# A nanobody against SdhE, mutation by mutation

The starting design is a nanobody of 119 residues, modelled against a helical surface of the FAD assembly factor SdhE from Gammaproteobacteria and the tail that ends the target chain.

Target sequence: MTSDGRLRWHCRRGMLELDLLLGAFLSQGFDALDEEGRLAFERLLAYPDQVLLEMLMGRMAPADPGIAYVVDQIKGAALPAA

Starting nanobody: QVQLQESGGGLVQAGGSLRLSCAASGSTSGILAMGWYRQAPGKLRELVAAITLLGWTRYADSVKGRFTISRDNAKNTVYLQMNSLKAEDTAVYYCNARSYEGGEVSDYWGQGTQVTVSS

Structure prediction before any mutation:
Amino acid sequence: MTSDGRLRWHCRRGMLELDLLLGAFLSQGFDALDEEGRLAFERLLAYPDQVLLEMLMGRMAPADPGIAYVVDQIKGAALPAA
Amino acid sequence: QVQLQESGGGLVQAGGSLRLSCAASGSTSGILAMGWYRQAPGKLRELVAAITLLGWTRYADSVKGRFTISRDNAKNTVYLQMNSLKAEDTAVYYCNARSYEGGEVSDYWGQGTQVTVSS
């Protein structure tokens, strides 16, 4: 019973687009977050799916700088490093 | 497994336009993003433009305002409209698709298509 398992459950939203983006971030980018970033990620996951979607589409800029940082990291994890 | 089929490269005069296409086939339901990278002789491969499954886009600074990436989700195809082409745009352009399947991220690359801009 780990916080990783709990986070993985919260990343399963039942919407394909969100499940893919959040799953890829857990695989590729989550371990690089410091404590403050991980707490911000948990706050992000507390938002409704429609709000998450708008943030990840780039249509909504989060006022919380920690959430804004994590949103950028999730978008970046969808792209290869070059 | 994802297969990528590129088309649209060629020779064009400076100031001209080209449109690249890349169609993805195979196991496409996990594709997170598709994009175009380029490599000129003696240089490292660099991002040109990419688009995520939600439509968020990123462009290299050198192509902003001149190139536009778009995606036809129904066809799993991305397009790169390249306008106002310059000699420094000459490179091999590679299509990329990044996929998340079975808990893992995988990258797929096309064979590359040559774009040559003459003055």

Numbering runs sequentially along each chain and follows no antibody scheme. Target residues are always marked as such, and all others belong to the nanobody.

L32 in CDR1 and Y100 in CDR3 rest on the helix carrying target L20 and A24. In CDR2, L53 and L54 cover target E17 and L21, while W56 meets target M57 and K75. The target's tail, L79 to A82, lies across the framework and the base of CDR3, where Y37 and R98 hydrogen-bond to its backbone.

Nothing here is measured: the structures are computed, and each change in binding reflects how a structure prediction model rates the variant's interface. Every variant is built on the running best and compared with it.

## L53I

Replacing L53 in CDR2 with isoleucine is predicted to be advantageous. Both side chains lie against target E17 and L21, and elsewhere L32 loses target A24, so the contacts alone do not explain the gain. Isoleucine is just as hydrophobic but branches closer to the backbone, which may suit the local shape. This variant becomes the running best.

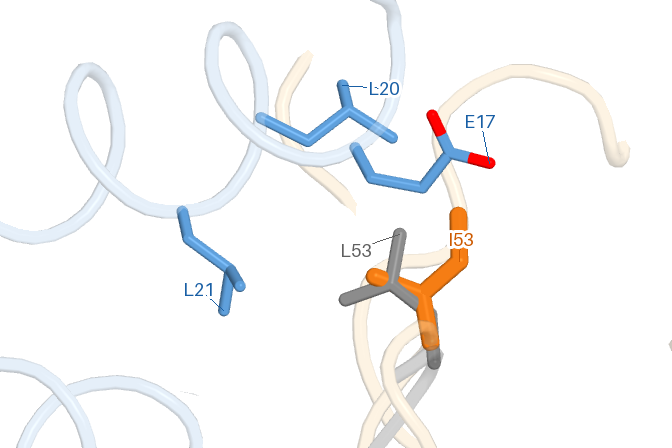
L53I beside target E17, L20 and L21, with the old side chain in gray, the new one in orange and target residues in blue. Throughout, dashed lines are the polar contacts of just the one model drawn; a bond that most other predictions lack is treated as absent in the text.

## A50P and Y100R

With A50P in CDR2 and Y100R in CDR3, predicted binding is reduced. Proline keeps alanine's contact with target L79. Arginine still reaches target G23 and A24 but gives up target L20, which the tyrosine ring covered. The tail also loses ground: Y37 no longer hydrogen-bonds to target P80, and R58 leaves target L79. Either mutation could be responsible, and neither is kept.

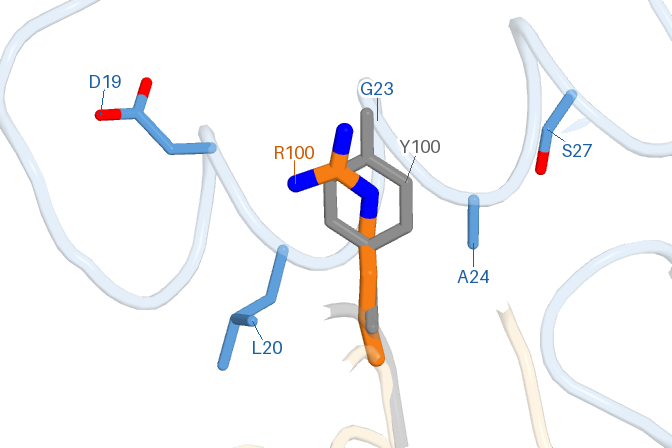
Y100R with target D19, L20, G23, A24 and S27.

## L54I and N96G

Predicted binding improves when L54I in CDR2 is paired with N96G in CDR3. I54 retains target E17, L21, L56 and M57 but releases target L53, and glycine only brushes target P80, which asparagine rested against. The gains appear elsewhere, as L32 recovers target A24 and both A33 and W56 reach target L79. Removing a side chain may let the tail settle closer, though the two effects cannot be separated. Both mutations are carried forward.

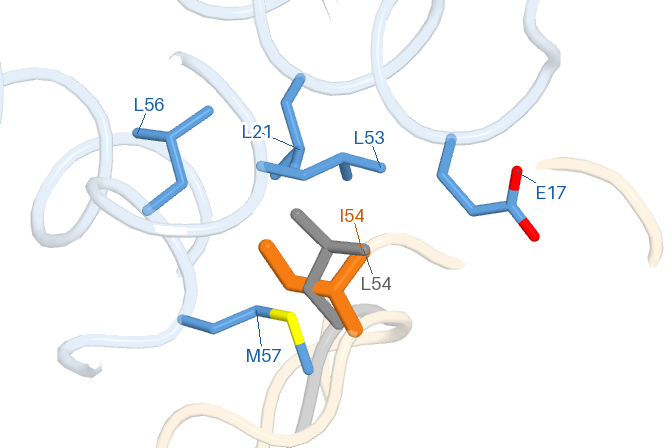
L54I among target E17, L21, L53, L56 and M57.

## R58K

R58K, in CDR2, is predicted to be tolerated. Arginine leans on target L79, whereas lysine keeps the positive charge but hardly reaches it. That particular contact therefore seems to contribute little. With nothing gained, R58 stays.

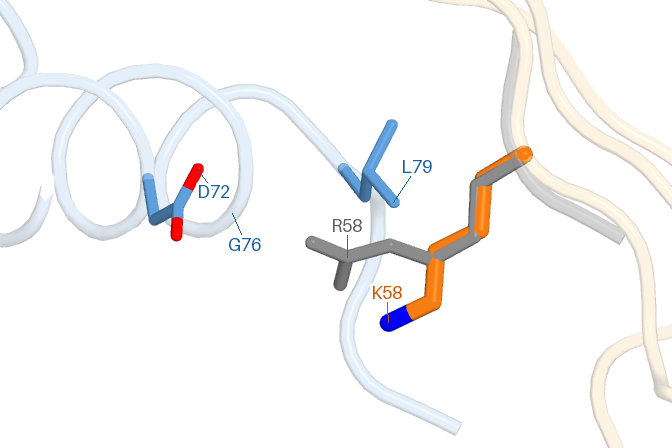
R58K near target D72, G76 and L79.

## S29F, G30T and L32V

Together, the CDR1 mutations S29F, G30T and L32V are predicted to be advantageous. Valine meets the same residues as leucine, target L20, L21, A24 and A78, and neighbouring A33 now rests on target A78. F29 and T30 remain peripheral, grazing target L20 as their predecessors did, with F29 also skimming target L16. A shorter side chain at 32 may seat the loop more snugly, but the outer mutations could also shape it. All three join the running best.

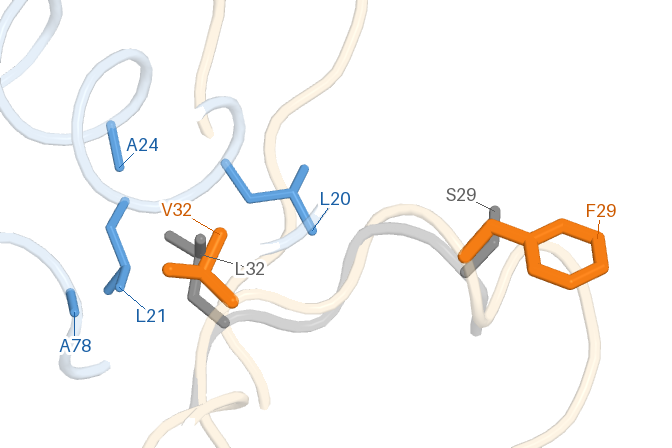
L32V and S29F, shown with target L20, L21, A24 and A78.

## Y100F

Y100F in CDR3 leaves predicted binding unchanged. Phenylalanine covers target L20, G23 and A24 just as tyrosine does. Since the two differ only by a hydroxyl group, the ring is probably the useful part. The running best retains Y100.

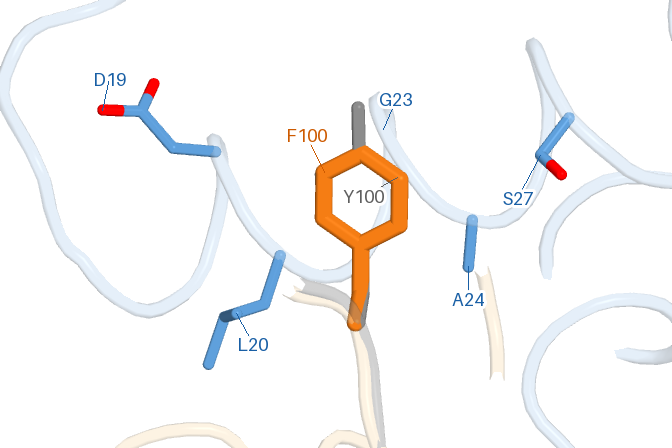
Y100F alongside target D19, L20, G23, A24 and S27.

## F29W, V32P and I53V

The combination of F29W and V32P in CDR1 with I53V in CDR2 is predicted to be severely damaging. W29 stays at the fringe, and V53 keeps target E17 and L21. The visible loss is at 32, where proline holds target L20 and A78 but lets go of target L21 and A24. Proline restricts the backbone and may distort the loop, although its effect is not isolated. The variant is dropped.

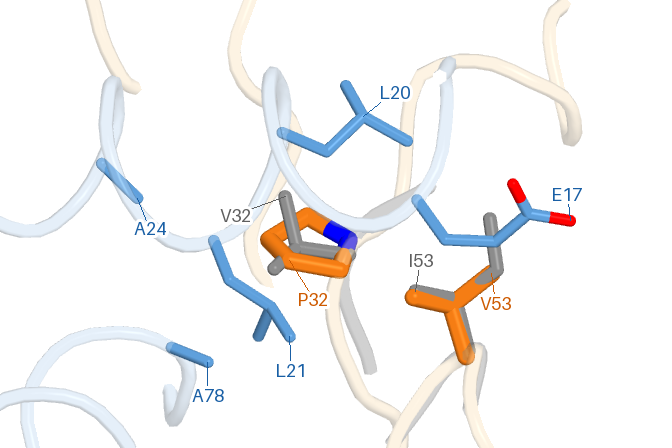
V32P and I53V with target E17, L20, L21, A24 and A78.

## I54F and G103R

Introducing I54F in CDR2 and G103R in CDR3 reduces predicted binding. The larger F54 adds target L18 and L53 to isoleucine's contacts, but I53 loses target L21 and V32 loses target A24. Where glycine only skimmed target S27, R103 forms a backbone hydrogen bond to it, and Y100 gains a hydrogen bond to target R8. However, R103 also presses against target R8, bringing like charges together. Repulsion or displaced neighbours may outweigh the new contacts, and the running best stands.

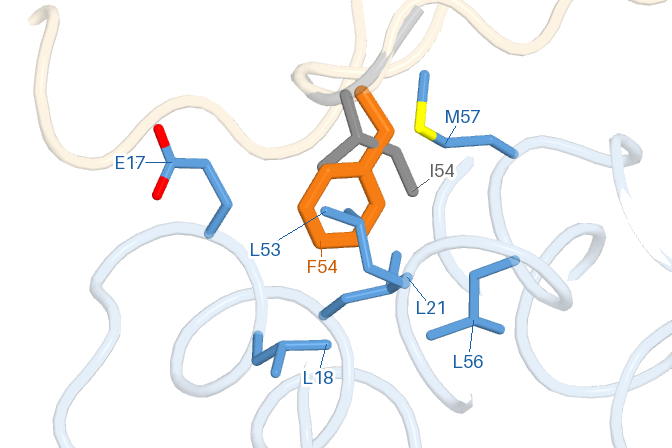
I54F surrounded by target E17, L18, L21, L53, L56 and M57.

## F29T, T52V and D107A

Predicted binding falls sharply with F29T in CDR1, T52V in CDR2 and D107A in CDR3. Position 29 remains marginal, while valine firms up threonine's faint contact with target A78. In the running best, D107 rests on target P80 and hydrogen-bonds to the backbone of target A81, and alanine does neither. V32 also loses target A24 and I53 loses target L21, though G103 gains a backbone hydrogen bond to target S27. A looser hold on both tail and helix is a plausible cause. None of these mutations is kept.

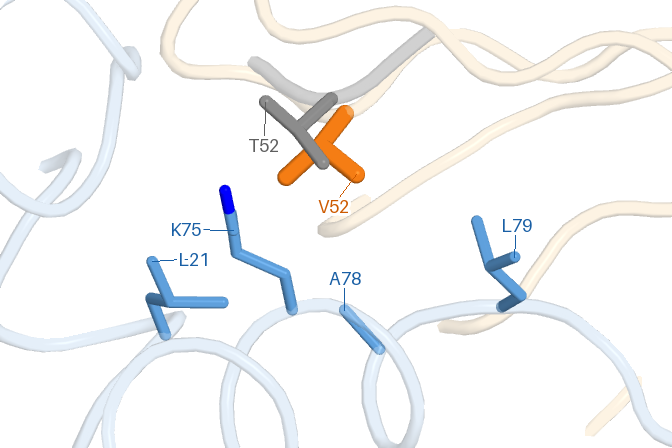
T52V near target L21, K75, A78 and L79.

## R98Y and Y100M

R98Y and Y100M, both in CDR3, are together predicted to be strongly damaging. Arginine hydrogen-bonds to the backbone of target A77 and L79. Tyrosine keeps only the bond to target A77 and also loses contact with target P80. Methionine at 100 trades target L20 for target S27, while V32 comes away from target L21 and A24. New contacts, including a hydrogen bond from Y37 to target A81, apparently cannot compensate, so R98 and Y100 stay.

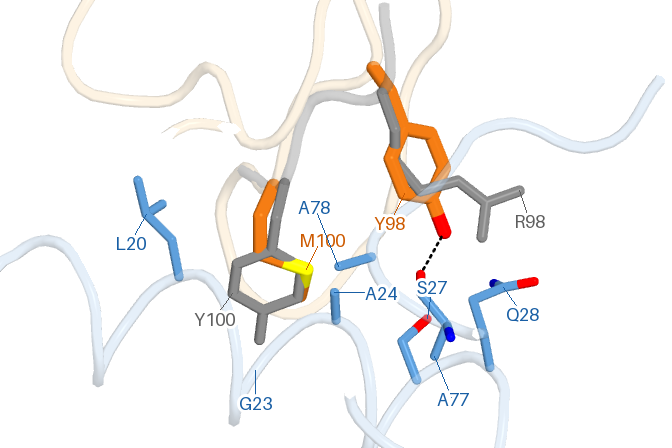
R98Y and Y100M with target L20, G23, A24, S27, Q28, A77 and A78.

## W56Y

Exchanging W56 in CDR2 for tyrosine is predicted to be tolerated. Either ring lies against target M57 and K75, whose long side chains offer nonpolar surface. The smaller aromatic appears sufficient but brings no advantage, and W56 remains.

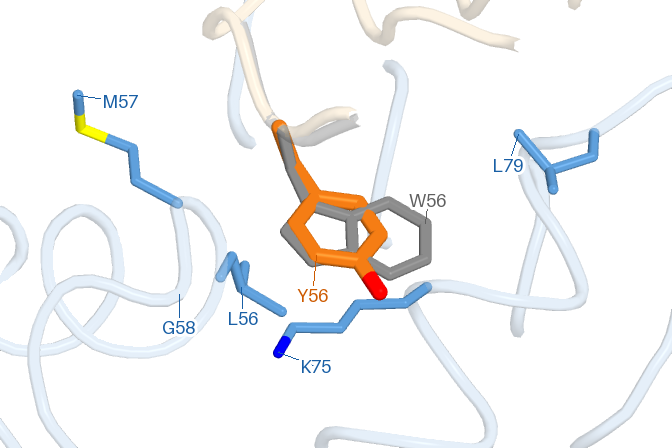
W56Y beside target L56, M57, G58, K75 and L79.

## V32L and D107H

Combining V32L in CDR1 with D107H in CDR3 greatly reduces predicted binding. Leucine keeps target L20 and A78 but loses target L21 and A24, and histidine makes none of aspartate's steady contacts. The tail seems to shift: A33 loses target A78 and L79, Y37 loses its hydrogen bond to target P80, and L47, A50 and T52 pick up contacts in that region. Leucine reached the full patch in earlier designs, which casts suspicion on D107H without isolating it. The pair is discarded.

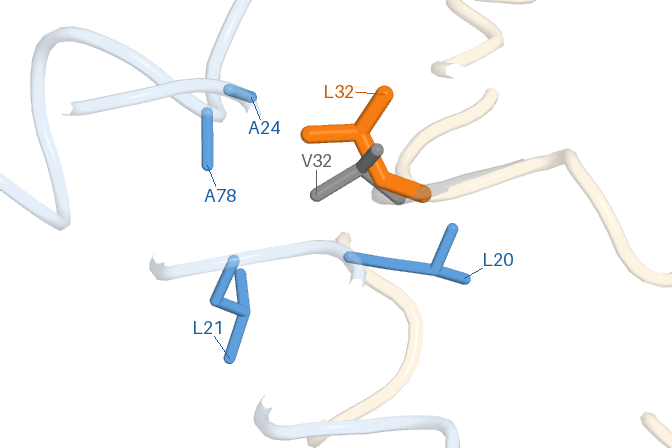
V32L facing target L20, L21, A24 and A78.

## G96P

Predicted binding is unchanged by G96P in CDR3. Proline rests on target P80, which glycine only brushes, but W109 loses that same residue and A33 loses target A78. The gain and losses may cancel, suggesting that there is room for a compact side chain. G96 is retained.

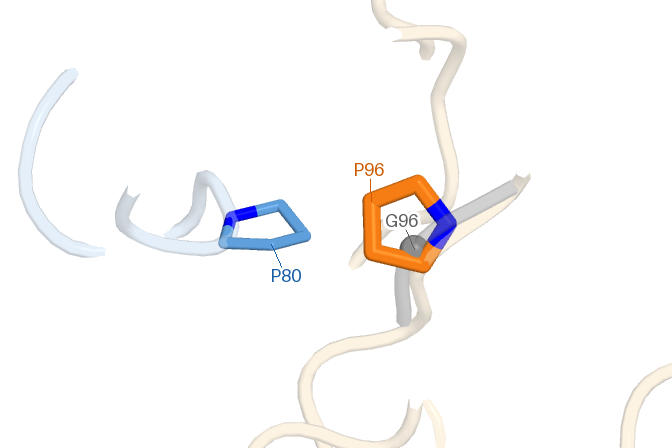
G96P next to target P80.

## I53W, G96W and D107V

I53W in CDR2, with G96W and D107V in CDR3, is predicted to be very damaging. W53 keeps target E17 but swaps target L21 for L20. W96 presses on target P80, while V107 loses aspartate's hold on the tail. A33 parts from target A78 and L79, and V32 from target L21, as L47 and A50 meet target P80. The bulky rings may push the target out of place, but the missing aspartate could matter as much. The running best is unaltered.

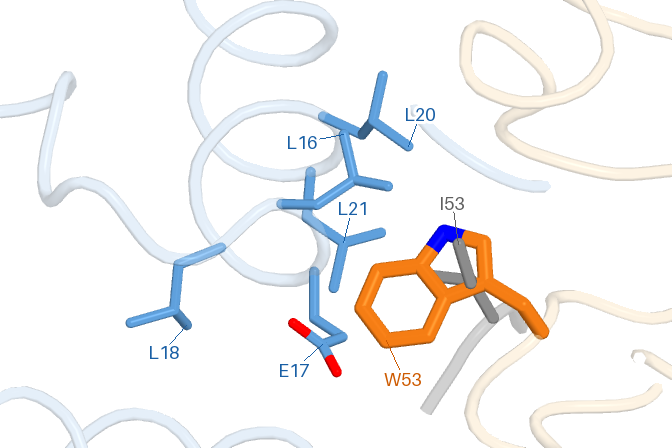
I53W with target L16, E17, L18, L20 and L21.

## G96R and R98H

A large drop in predicted binding follows G96R and R98H in CDR3. Unlike glycine, R96 hydrogen-bonds to the backbone of target P80. H98 bonds to target Q28 but forfeits arginine's bonds to target A77 and L79. Y37 no longer rests against target P80, W56 leaves target M57, and R58 leaves target L79. An arginine two positions away evidently does not stand in for R98 in this pairing, which is set aside.

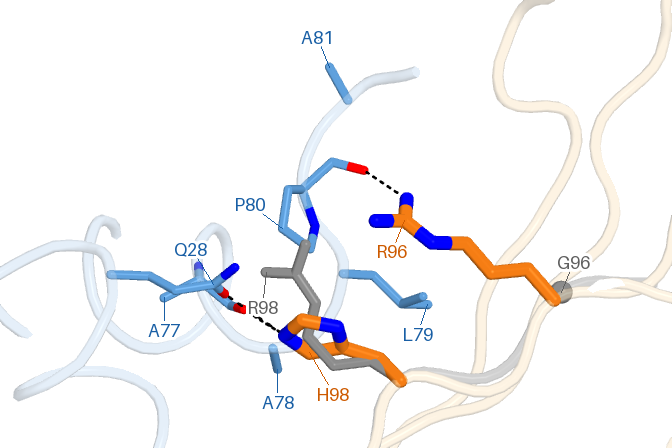
R98H and G96R with target Q28, A77, A78, L79, P80 and A81.

## I53P

I53P in CDR2 is predicted to be damaging. Proline loses target L21 and only grazes target E17, both of which isoleucine covers, and A33 slips off target L79. Because this mutation is made alone, it supports the idea that position 53 needs a hydrophobic side chain able to reach target L21. I53 stays.

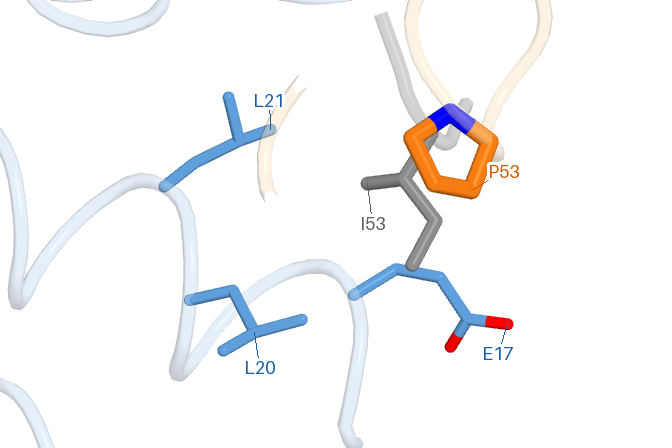
I53P near target E17, L20 and L21.

## F29H and G96Y

With F29H in CDR1 and G96Y in CDR3, predicted binding is greatly reduced. Histidine, like phenylalanine, only skims target L16 and L20. Tyrosine adds firm contact with target P80, yet A33 loses target A78 and L79, and V32 loses target L21. The same losses accompany tryptophan at 96, which suggests crowding, though F29H may contribute. Neither mutation is adopted.

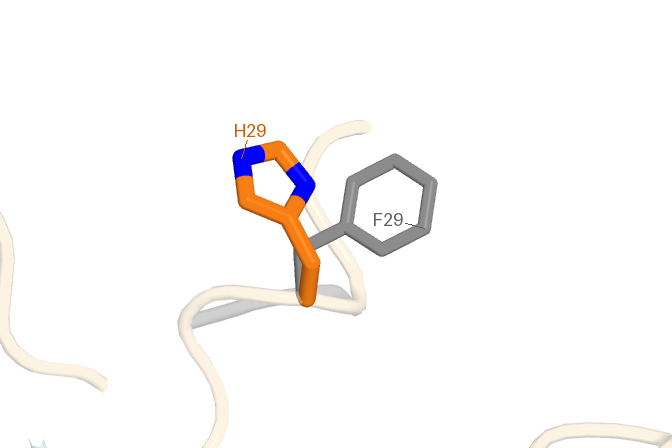
F29H, with no target residue close enough to be drawn.

## What SdhE asks of a binder

The overall best design carries S29F, G30T, L32V, L53I, L54I and N96G. Its interface is modelled with confidence, and its predicted binding is far better than that of the starting design.

Final nanobody: QVQLQESGGGLVQAGGSLRLSCAASGSTFTIVAMGWYRQAPGKLRELVAAITIIGWTRYADSVKGRFTISRDNAKNTVYLQMNSLKAEDTAVYYCGARSYEGGEVSDYWGQGTQVTVSS

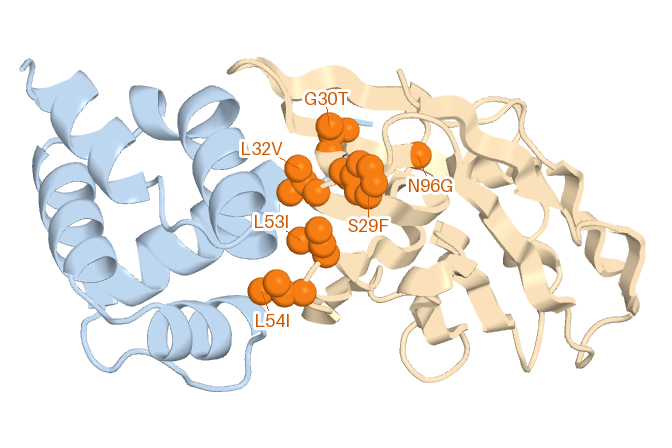
The final complex, with the target in pale blue, the nanobody in pale orange and side chains that differ from the start as orange spheres.

On the helical surface, the predictions favor compact, branched hydrophobic side chains: V32, I53 and I54, which converge on target L21. Aromatic rings flank them, with tyrosine or phenylalanine at 100 covering target L20, G23 and A24, and tryptophan or tyrosine at 56 meeting target M57 and K75.

At the target's tail, they favor hydrogen bonds to the backbone from Y37, R98 and D107, with glycine or proline at 96 leaving room for target P80. Position 58 accepts arginine or lysine. Every variant that replaces R98 or D107, or puts a large residue at 96, fares much worse, although each carries other mutations too.

The predictions argue against proline at 53 and, less directly, against proline at 32, large rings at 53 or 54, and a positive charge beside target R8. Added contacts are a poor trade when they come with a weaker hold on target L21 or on the tail.